# Mutating a nanobody against YgaV

The target was the putative bacterial HTH-type transcriptional regulator YgaV: MEIKQAVVALSALAQQSRLEVFRLLVKLGPEGLSAGQIAETLGIPPATLSFHLKELTHAGLIESQKVGRSVIYAVHVQGMNCLMGFLMEDCCQGRPDLCATSRCDTSATQQPKPKQKQKRKTKRTRASRAGARR

The starting nanobody, numbered sequentially, was: AVQLQASGGGFVQPGGSLRLSCAASGFTSGLSFINWFRQAPGKEREFVSEIIAVNGRTYYADSVKGRFTISRDNSKNTVYLQMNSLRAEDTATYYCAKIELNIYGPGDITYWGQGTQVTVSS

Predicted complex (target, then binder):
């Protein structure tokens, strides 16, 4: 990924509604949602959402697939990984301890274990959610 | 206000079946998931199954795949867990929980129901 492509991707995310759509699709998983389901879930007018979906698609952050009569949108995992890889390339320049990943969470930094929660593909993320909120 | 009420637990022999119910008023948001968890004495609470409100997708822990089926009846605001081929290791208190996705900040919000006891013993 080149810097101009990264600017396009970051610009597409630099709007509240588009970031909400992106986070919804990330948290929901690879099966995705139709535009109508996204609009209903987030309370976004359909015409406005259509524009946002086009911007996110053009930026390579989401993709669409026809499933039966519906068009389903999901996170473009490769596009997301390429952007994050570009931003994090050579992170911390010989200081690997500075690259230790943790959430930007000022109130509960000791709790969220990154074990298998986000990786279960449907598996541990849900368990982590329930456990962490008791 | 969301209220969750799990029911349908009981005593059953190995190989038997039970169906748990979770009455989940307010389970209408596309950001909502309904989960089943279980906790055996002296063990941590573990994930069993999930259904997603917006698209009806279902997920299962490996230990219950092929034996348990989660479903919902939107007309009754109720989620079911059909448990077949029950084993002694399925003995636990079963909880239903509603998870609300938080797309605005870190973490999600979980609302717990009361548990129902399932005991599998000969």
């Amino acid at each position: 990924m080149e810097i101009k492509q990264a600017v396009v991707a970051l610009s597409a995310l630099a709007q509240q509604s588009r970031l909400e759509v992106f986070r919804l699709l990330v948290k929901l998983g690879p099966e995705g949602l139709s535009a109508g389901q996204i609009a209903e879930t987030l309370g976004i007018p359909p015409a406005t959402l259509s524009f946002h979906l086009k911007e996110l698609t053009h930026a390579g952050l989401i993709e669409s697939q026809k499933v039966g009569r519906s068009v389903i949108y999901a996170v473009h995992v490769q596009g997301m990984n390429c952007l994050m890889g570009f931003l994090m390339e050579d992170c911390c320049q010989g200081r690997p301890d500075l690259c230790a990943t943790s959430r930007c969470d000022t109130s509960a930094t000791q709790q969220p274990k990154p074990k298998q929660k986000q990786k279960r593909k449907t598996k541990r993320t849900r368990a982590s959610r329930a456990g962490a909120r008791r | 206000a969301v209220q969750l009420q799990a029911s349908g637990g009981g005593f059953v022999q190995p190989g038997g079946s039970l169906r748990l119910s979770c009455a989940a008023s307010g389970f209408t948001s596309g950001l909502s998931f309904i989960n089943w968890f279980r906790q055996a004495p002296g063990k941590e609470r573990e994930f069993v199954s999930e259904i997603i409100a917006v698209n009806g997708r279902t997920y299962y822990a490996d230990s219950v795949k092929g034996r348990f089926t989660i479903s919902r009846d939107n007309s009754k605001n109720t989620v079911y867990l059909q448990m077949n081929s029950l084993r002694a290791e399925d003995t636990a208190t079963y909880y239903c929980a509603k998870i609300e996705l938080n797309i605005y900040g870190p973490g999600d919000i979980t609302y717990w129901g009361q548990g129902t006891q399932v005991t599998v013993s000969s």

Structures and outcomes alike were computed: a prediction, not an assay, settled each verdict.

## Trial 1: Gly30Leu, Asn35Glu, Gly107Trp

With Gly30Leu, Asn35Glu and Gly107Trp swapped in, predicted binding ended up much like that of the starting design, which remained the incumbent. In CDR1, Leu30 lay against target Glu40 and Thr41, where glycine had only grazed Thr41. Glu35 and Trp107 stayed marginal in a shifted pose, and the extra packing brought no net gain.

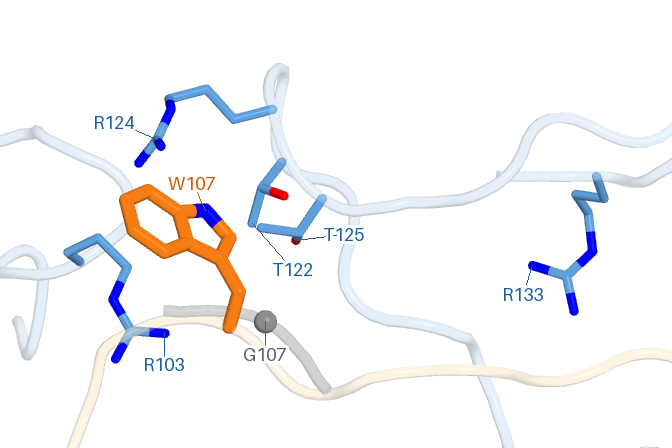
Gly107Trp near target Arg103 and Thr122, with the old side chain gray, the new orange and target residues blue. Throughout, dashed lines are the polar contacts of just the one model drawn; only those that persist from model to model count as bonds in the text.

## Trial 2: Asn35Tyr, Asp108Tyr, Thr110Tyr

The prediction classified these mutations as strongly affinity-reducing. In CDR3, Asp108 had formed salt bridges with target Lys27 and Arg129, and Thr110 had hydrogen-bonded to the latter's backbone. Tyrosine cannot replace aspartate's charge, a plausible cause, although the variant could not be placed reliably.

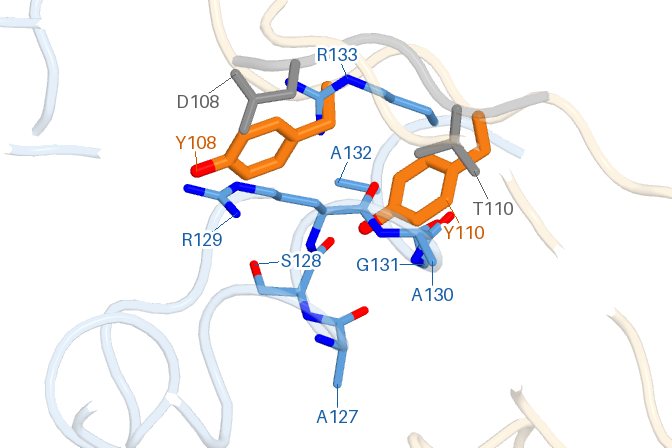
Asp108Tyr and Thr110Tyr laid onto the earlier pose, near target Arg129 and Ala130.

## Trial 3: Ser32Tyr, Gly107Asn, Ile109Glu

Ser32Tyr, Gly107Asn and Ile109Glu were, by prediction, probably neutral together. Binder positions 32 and 109 had no lasting contact before or after, and 107 stayed peripheral. As the pose moved, Leu31 gained packing against target Leu24 while Val54 lost it against target Gln37, perhaps an even trade.

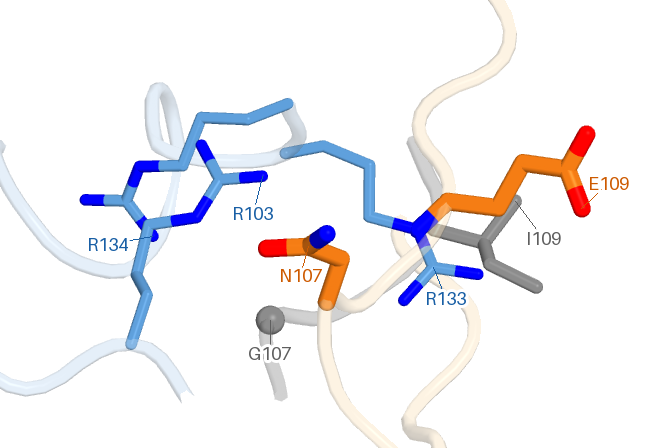
Gly107Asn and Ile109Glu near target Arg103, Arg133 and Arg134.

## Trial 4: Phe33Asp, Tyr59Ile, Gly107Ala

These mutations rendered the modelled binder far less potent than the incumbent. Phe33 had rested against target Leu28 and Arg129, and Tyr59 had hydrogen-bonded to target Glu31. Putting a charge beside leucine while removing that bond may have been costly, but no trustworthy pose emerged.

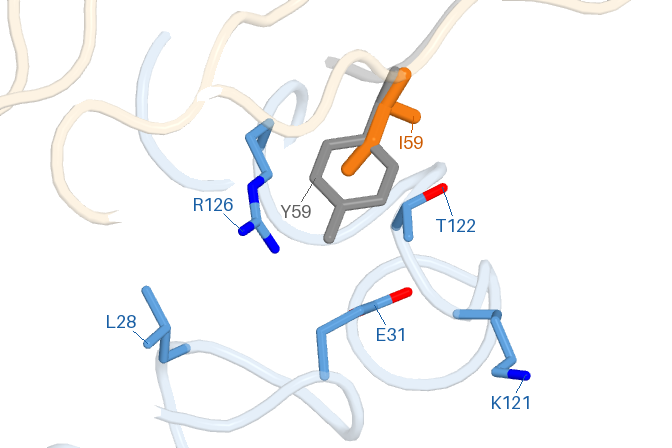
Tyr59Ile laid onto the earlier pose, near target Leu28 and Glu31.

## Trial 5: Asn55Asp, Leu101Ile, Thr110Ile

Swapping in Asn55Asp, Leu101Ile and Thr110Ile gave a far weaker predicted binder. The original residues had contacted target Leu33, Lys27 and the Arg129 backbone, respectively. The new charge or the lost threonine hydroxyl could have mattered; the pose was too uncertain to tell.

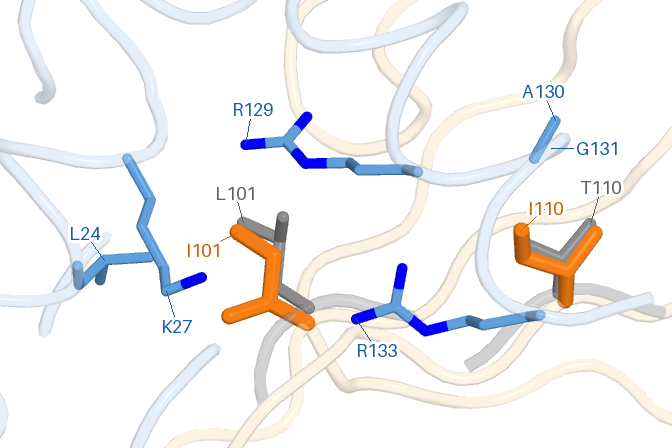
Thr110Ile and Leu101Ile laid onto the earlier pose, near target Lys27 and Arg129.

## Trial 6: Arg57Val, Tyr59Arg, Leu101Ile

This mutant was computationally classified as affinity-enhancing and became the incumbent. Val57 and Ile101 preserved packing against target Glu31 and Lys27, respectively, and in the shifted pose Asn55 gained a hydrogen bond to the target's Gly32 backbone. That may have helped. Arg59 offered no obvious explanation, since it lost tyrosine's bond to target Glu31 and approached the like charge of target Arg133.

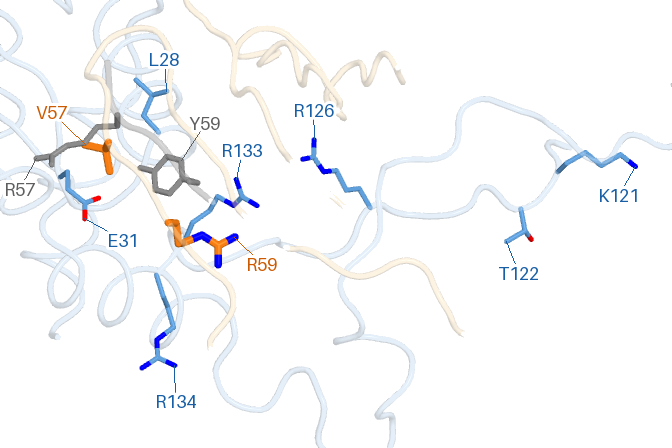
Tyr59Arg and Arg57Val near target Glu31 and Arg133.

## Trial 7: Leu31Pro, Tyr104Lys, Ile109Lys

The prediction marked this variant as probably a better binder, and all three mutations were carried forward. Leu31 had leaned on target Thr41; Pro31 also reached target Leu24 and Leu28, suggesting that its compact ring suited this hydrophobic helix face. Lys104 retained tyrosine's packing against target Glu20 and brought a complementary charge, though no salt bridge appeared. Binder position 109 stayed unengaged.

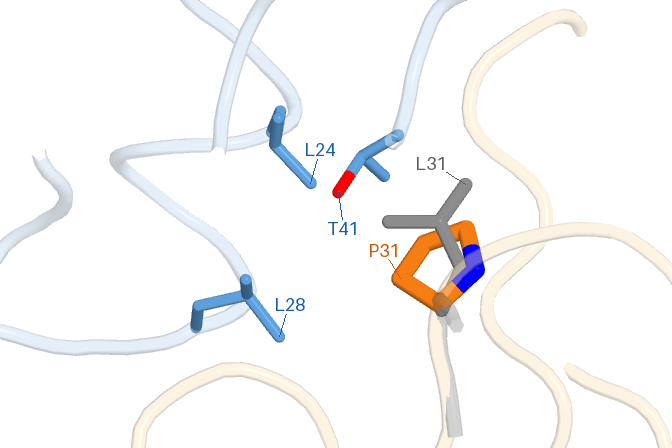
Leu31Pro near target Leu24, Leu28 and Thr41, with the old binder laid onto the new pose.

## Trial 8: Ile34Met, Ile52Val, Gly105Leu

These mutations left the modelled binder about as potent as the incumbent, which was retained. Val52 only brushed target Leu28, where isoleucine had packed, and Leu105 lost glycine's backbone hydrogen bond to target Arg23. Binder position 34 made no persistent contact. Why the losses were tolerated was unclear.

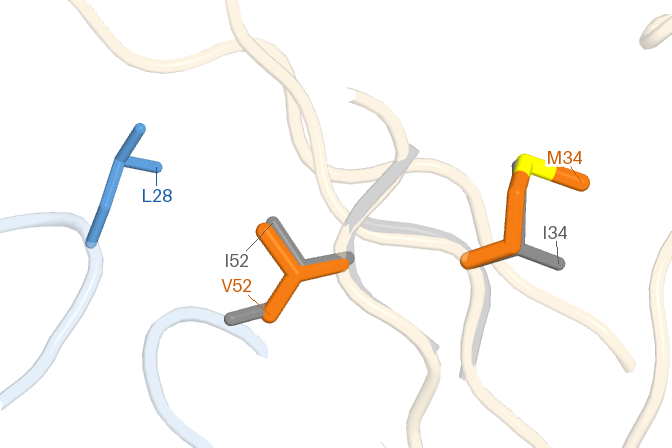
Ile52Val and Ile34Met with target Leu28, the old binder laid onto the new pose.

## Trial 9: Val57Arg, Arg59Tyr, Lys104Tyr

With these three starting residues swapped back in, predicted binding ended up weaker. Tyr59 hydrogen-bonded to target Glu31 and Arg126, while Arg57 and Tyr104 kept their positions' packing partners. However, Ile52 slipped off target Leu28, and Val54 lost its backbone bond to target Gln37, possibly outweighing the new contacts.

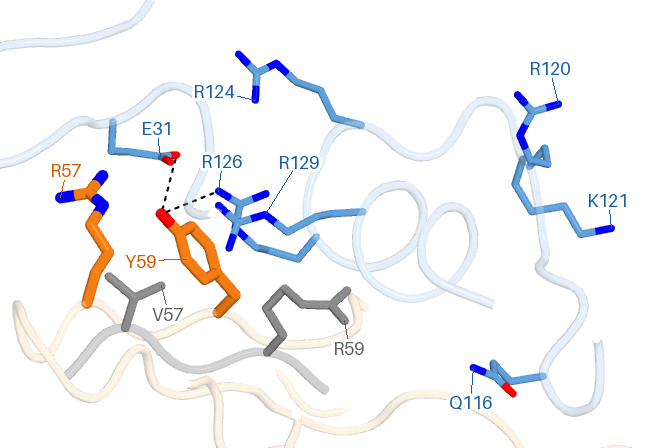
Arg59Tyr and Val57Arg near target Glu31 and Arg126.

## Trial 10: Ile34Met, Ile52Val, Ala53Thr

Ile34Met, Ile52Val and Ala53Thr earned a predicted affinity-enhancing classification and entered the incumbent. Val52 maintained isoleucine's packing against target Leu28, and Val54 joined it there. Neither Met34 nor Thr53 steadily touched the target. Trial 8 had shared two of these mutations, so the difference lay in adding Thr53, keeping Gly105, or both; threonine may have repositioned CDR2.

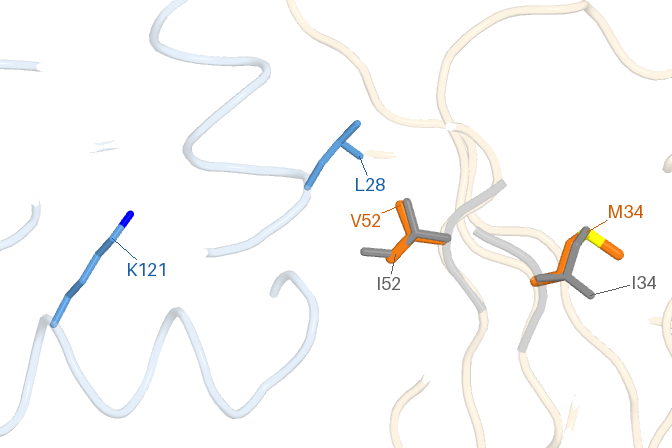
Ile52Val and Ile34Met with target Leu28 and Lys121.

## Trial 11: Val54Phe, Val57Arg, Asn102Arg

This variant was, by prediction, probably a far worse binder. Phe54 still met target Leu28 and Leu33 but lost valine's contacts with target Gln37. Asn55 also let go of target Gly32 and Leu33, suggesting that the bulky ring displaced CDR2. A new salt bridge from Arg57 to target Glu31 did not compensate, and binder position 102 remained marginal.

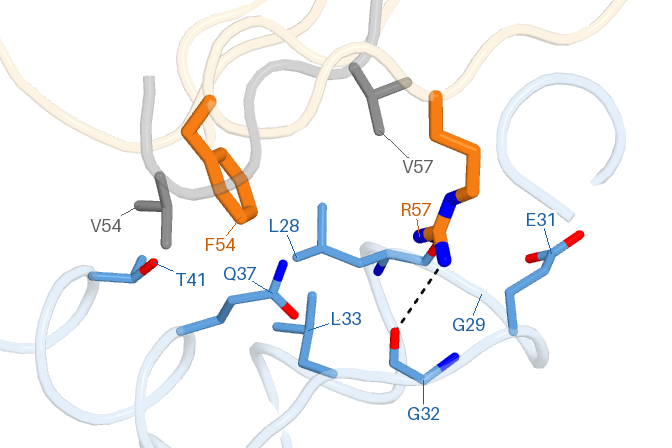
Val54Phe and Val57Arg near target Leu28, Glu31, Leu33 and Gln37.

## Trial 12: Val52Arg, Arg59Tyr, Lys104Tyr

These mutations rendered the modelled binder less potent than the incumbent. Arg52 exchanged valine's packing on target Leu28 for a hydrogen bond to its backbone, and Pro31 lost that leucine too. Tyr59 bonded to target Glu31, and Tyr104 stayed against target Glu20. Polar gains seemingly could not replace hydrophobic contact.

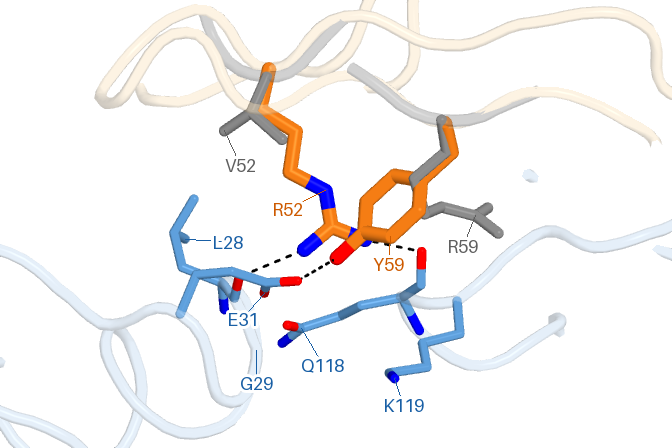
Val52Arg and Arg59Tyr near target Leu28 and Glu31, with the old binder laid onto the new pose.

## Trial 13: Pro31Leu, Val52Arg, Arg59Tyr

Swapping in Pro31Leu, Val52Arg and Arg59Tyr produced a weaker predicted binder. Leu31 kept target Leu28 but gave up target Leu24 and Thr41, and Val54 stopped packing against target Gln37. Arg52 both packed and hydrogen-bonded with target Leu28, so the cost may have come from the surrounding losses.

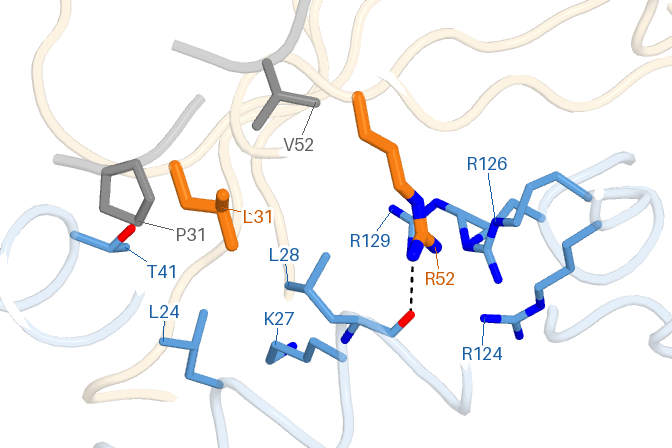
Pro31Leu and Val52Arg near target Leu24, Leu28 and Thr41.

## Trial 14: Val52Ile, Val57Arg, Lys104Tyr

The computed classification for these reversions was affinity-reducing. Though larger than valine, Ile52 only skimmed target Leu28 in the altered pose, and Val54 lost its backbone bond to target Gln37. Arg57 and Tyr104 kept the existing partners, so poorer seating of CDR2 was a possible cause.

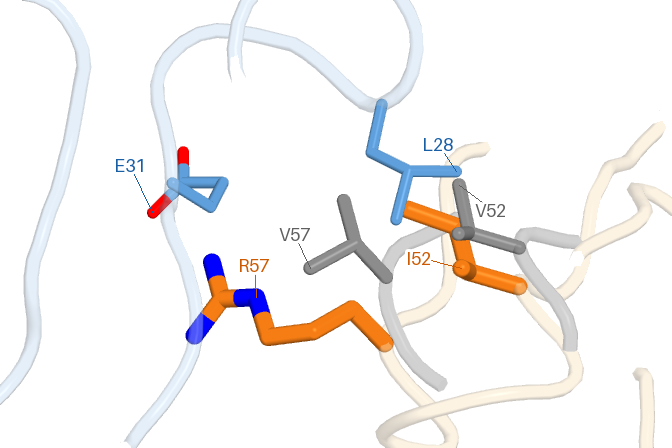
Val57Arg and Val52Ile near target Leu28 and Glu31.

## Trial 15: Val52Leu, Asn55Met, Arg59Ser

The prediction labelled this variant as probably a much worse binder. Lacking asparagine's amide, Met55 abandoned the target's Gly32 backbone and Leu33 for its Gln37 and Glu40. Binder positions 31, 52 and 54 all lost their packing on target Leu28, while Ser59 found no stable partner. The hydrophobic center had apparently come apart.

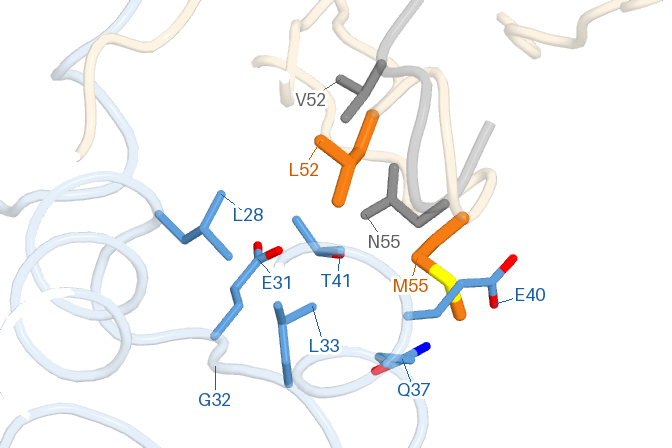
Asn55Met and Val52Leu near target Leu28, Gly32, Gln37 and Glu40.

## Trial 16: Phe33Asn, Val54Ala, Gly105Arg

Relative to the incumbent, these mutations lowered the binder's expected potency. The smaller Asn33 and Ala54 both gave up packing against target Leu28, and Arg105 lost glycine's backbone bond to target Arg23. Trial 8 had tolerated losing that bond, making reduced hydrophobic coverage the likelier explanation.

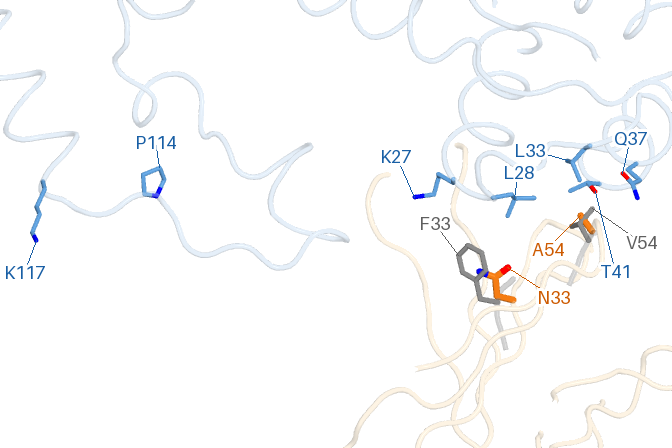
Val54Ala and Phe33Asn near target Leu28, Leu33 and Gln37.

## Trial 17: Pro31Leu, Val57Arg, Lys109Ile

With Pro31Leu, Val57Arg and Lys109Ile swapped in, predicted binding ended up far weaker. Of proline's partners, Leu31 retained only target Leu24. Phe33 and Val54 came away from target Leu28, and Asn55 lost its bond to target Gly32. Contacts at binder positions 57 and 109 were unchanged, which implicated the loss of proline without isolating it.

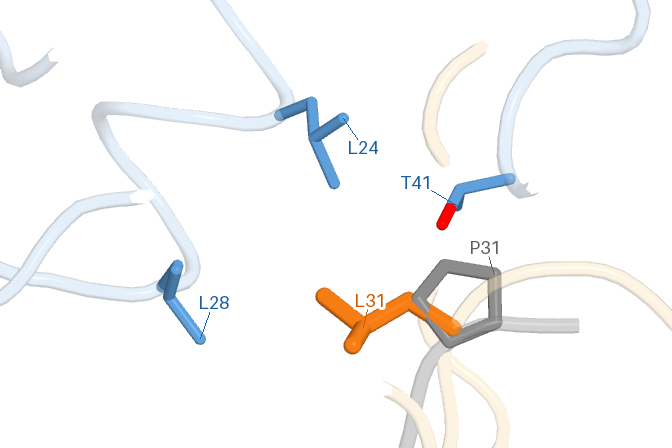
Pro31Leu near target Leu24, Leu28 and Thr41.

## The final design and what YgaV favored

The best design combined the mutations of trials 6, 7 and 10. It was predicted to bind far better than the start, with moderate confidence in its modelled interface.

Its sequence was: AVQLQASGGGFVQPGGSLRLSCAASGFTSGPSFMNWFRQAPGKEREFVSEIVTVNGVTRYADSVKGRFTISRDNSKNTVYLQMNSLRAEDTATYYCAKIEINIKGPGDKTYWGQGTQVTVSS

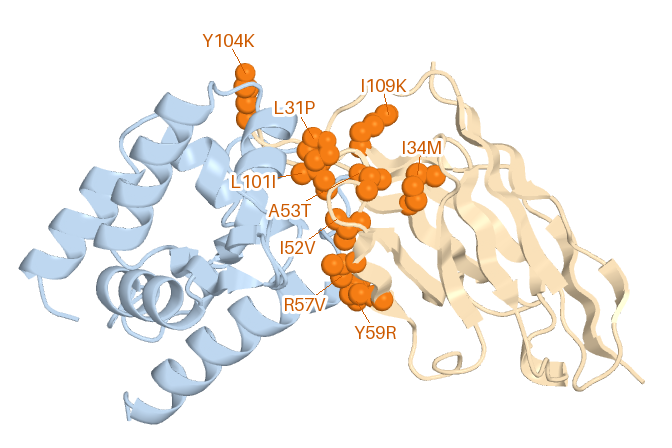
The final complex, with the target pale blue, the binder pale orange and side chains changed from the start as orange spheres.

The predictions favored hydrophobic coverage of target Leu28 by compact Pro31, Val52 and Val54 and aromatic Phe33. Polar contacts framed this patch: Asn55 bonded to the target's Gly32 backbone, and the Val54 backbone to target Gln37. In CDR3, nonpolar Ile103 lay against target Glu20, Arg23, Leu24 and Leu42, the Ile103 and Gly105 backbones held target Arg23, and Ile101 and acidic Asp108 engaged target Lys27.

The predictions also favored designs carrying Val57, Arg59 and Lys104 over those restoring the original residues. They disfavored combinations with a polar residue at binder position 33, arginine or leucine at 52, phenylalanine or alanine at 54, or replacements for Pro31, Asn55 or Asp108. Because mutations always came in groups, these preferences remained inferences, but new hydrogen bonds and salt bridges repeatedly failed to offset disturbed packing around target Leu28.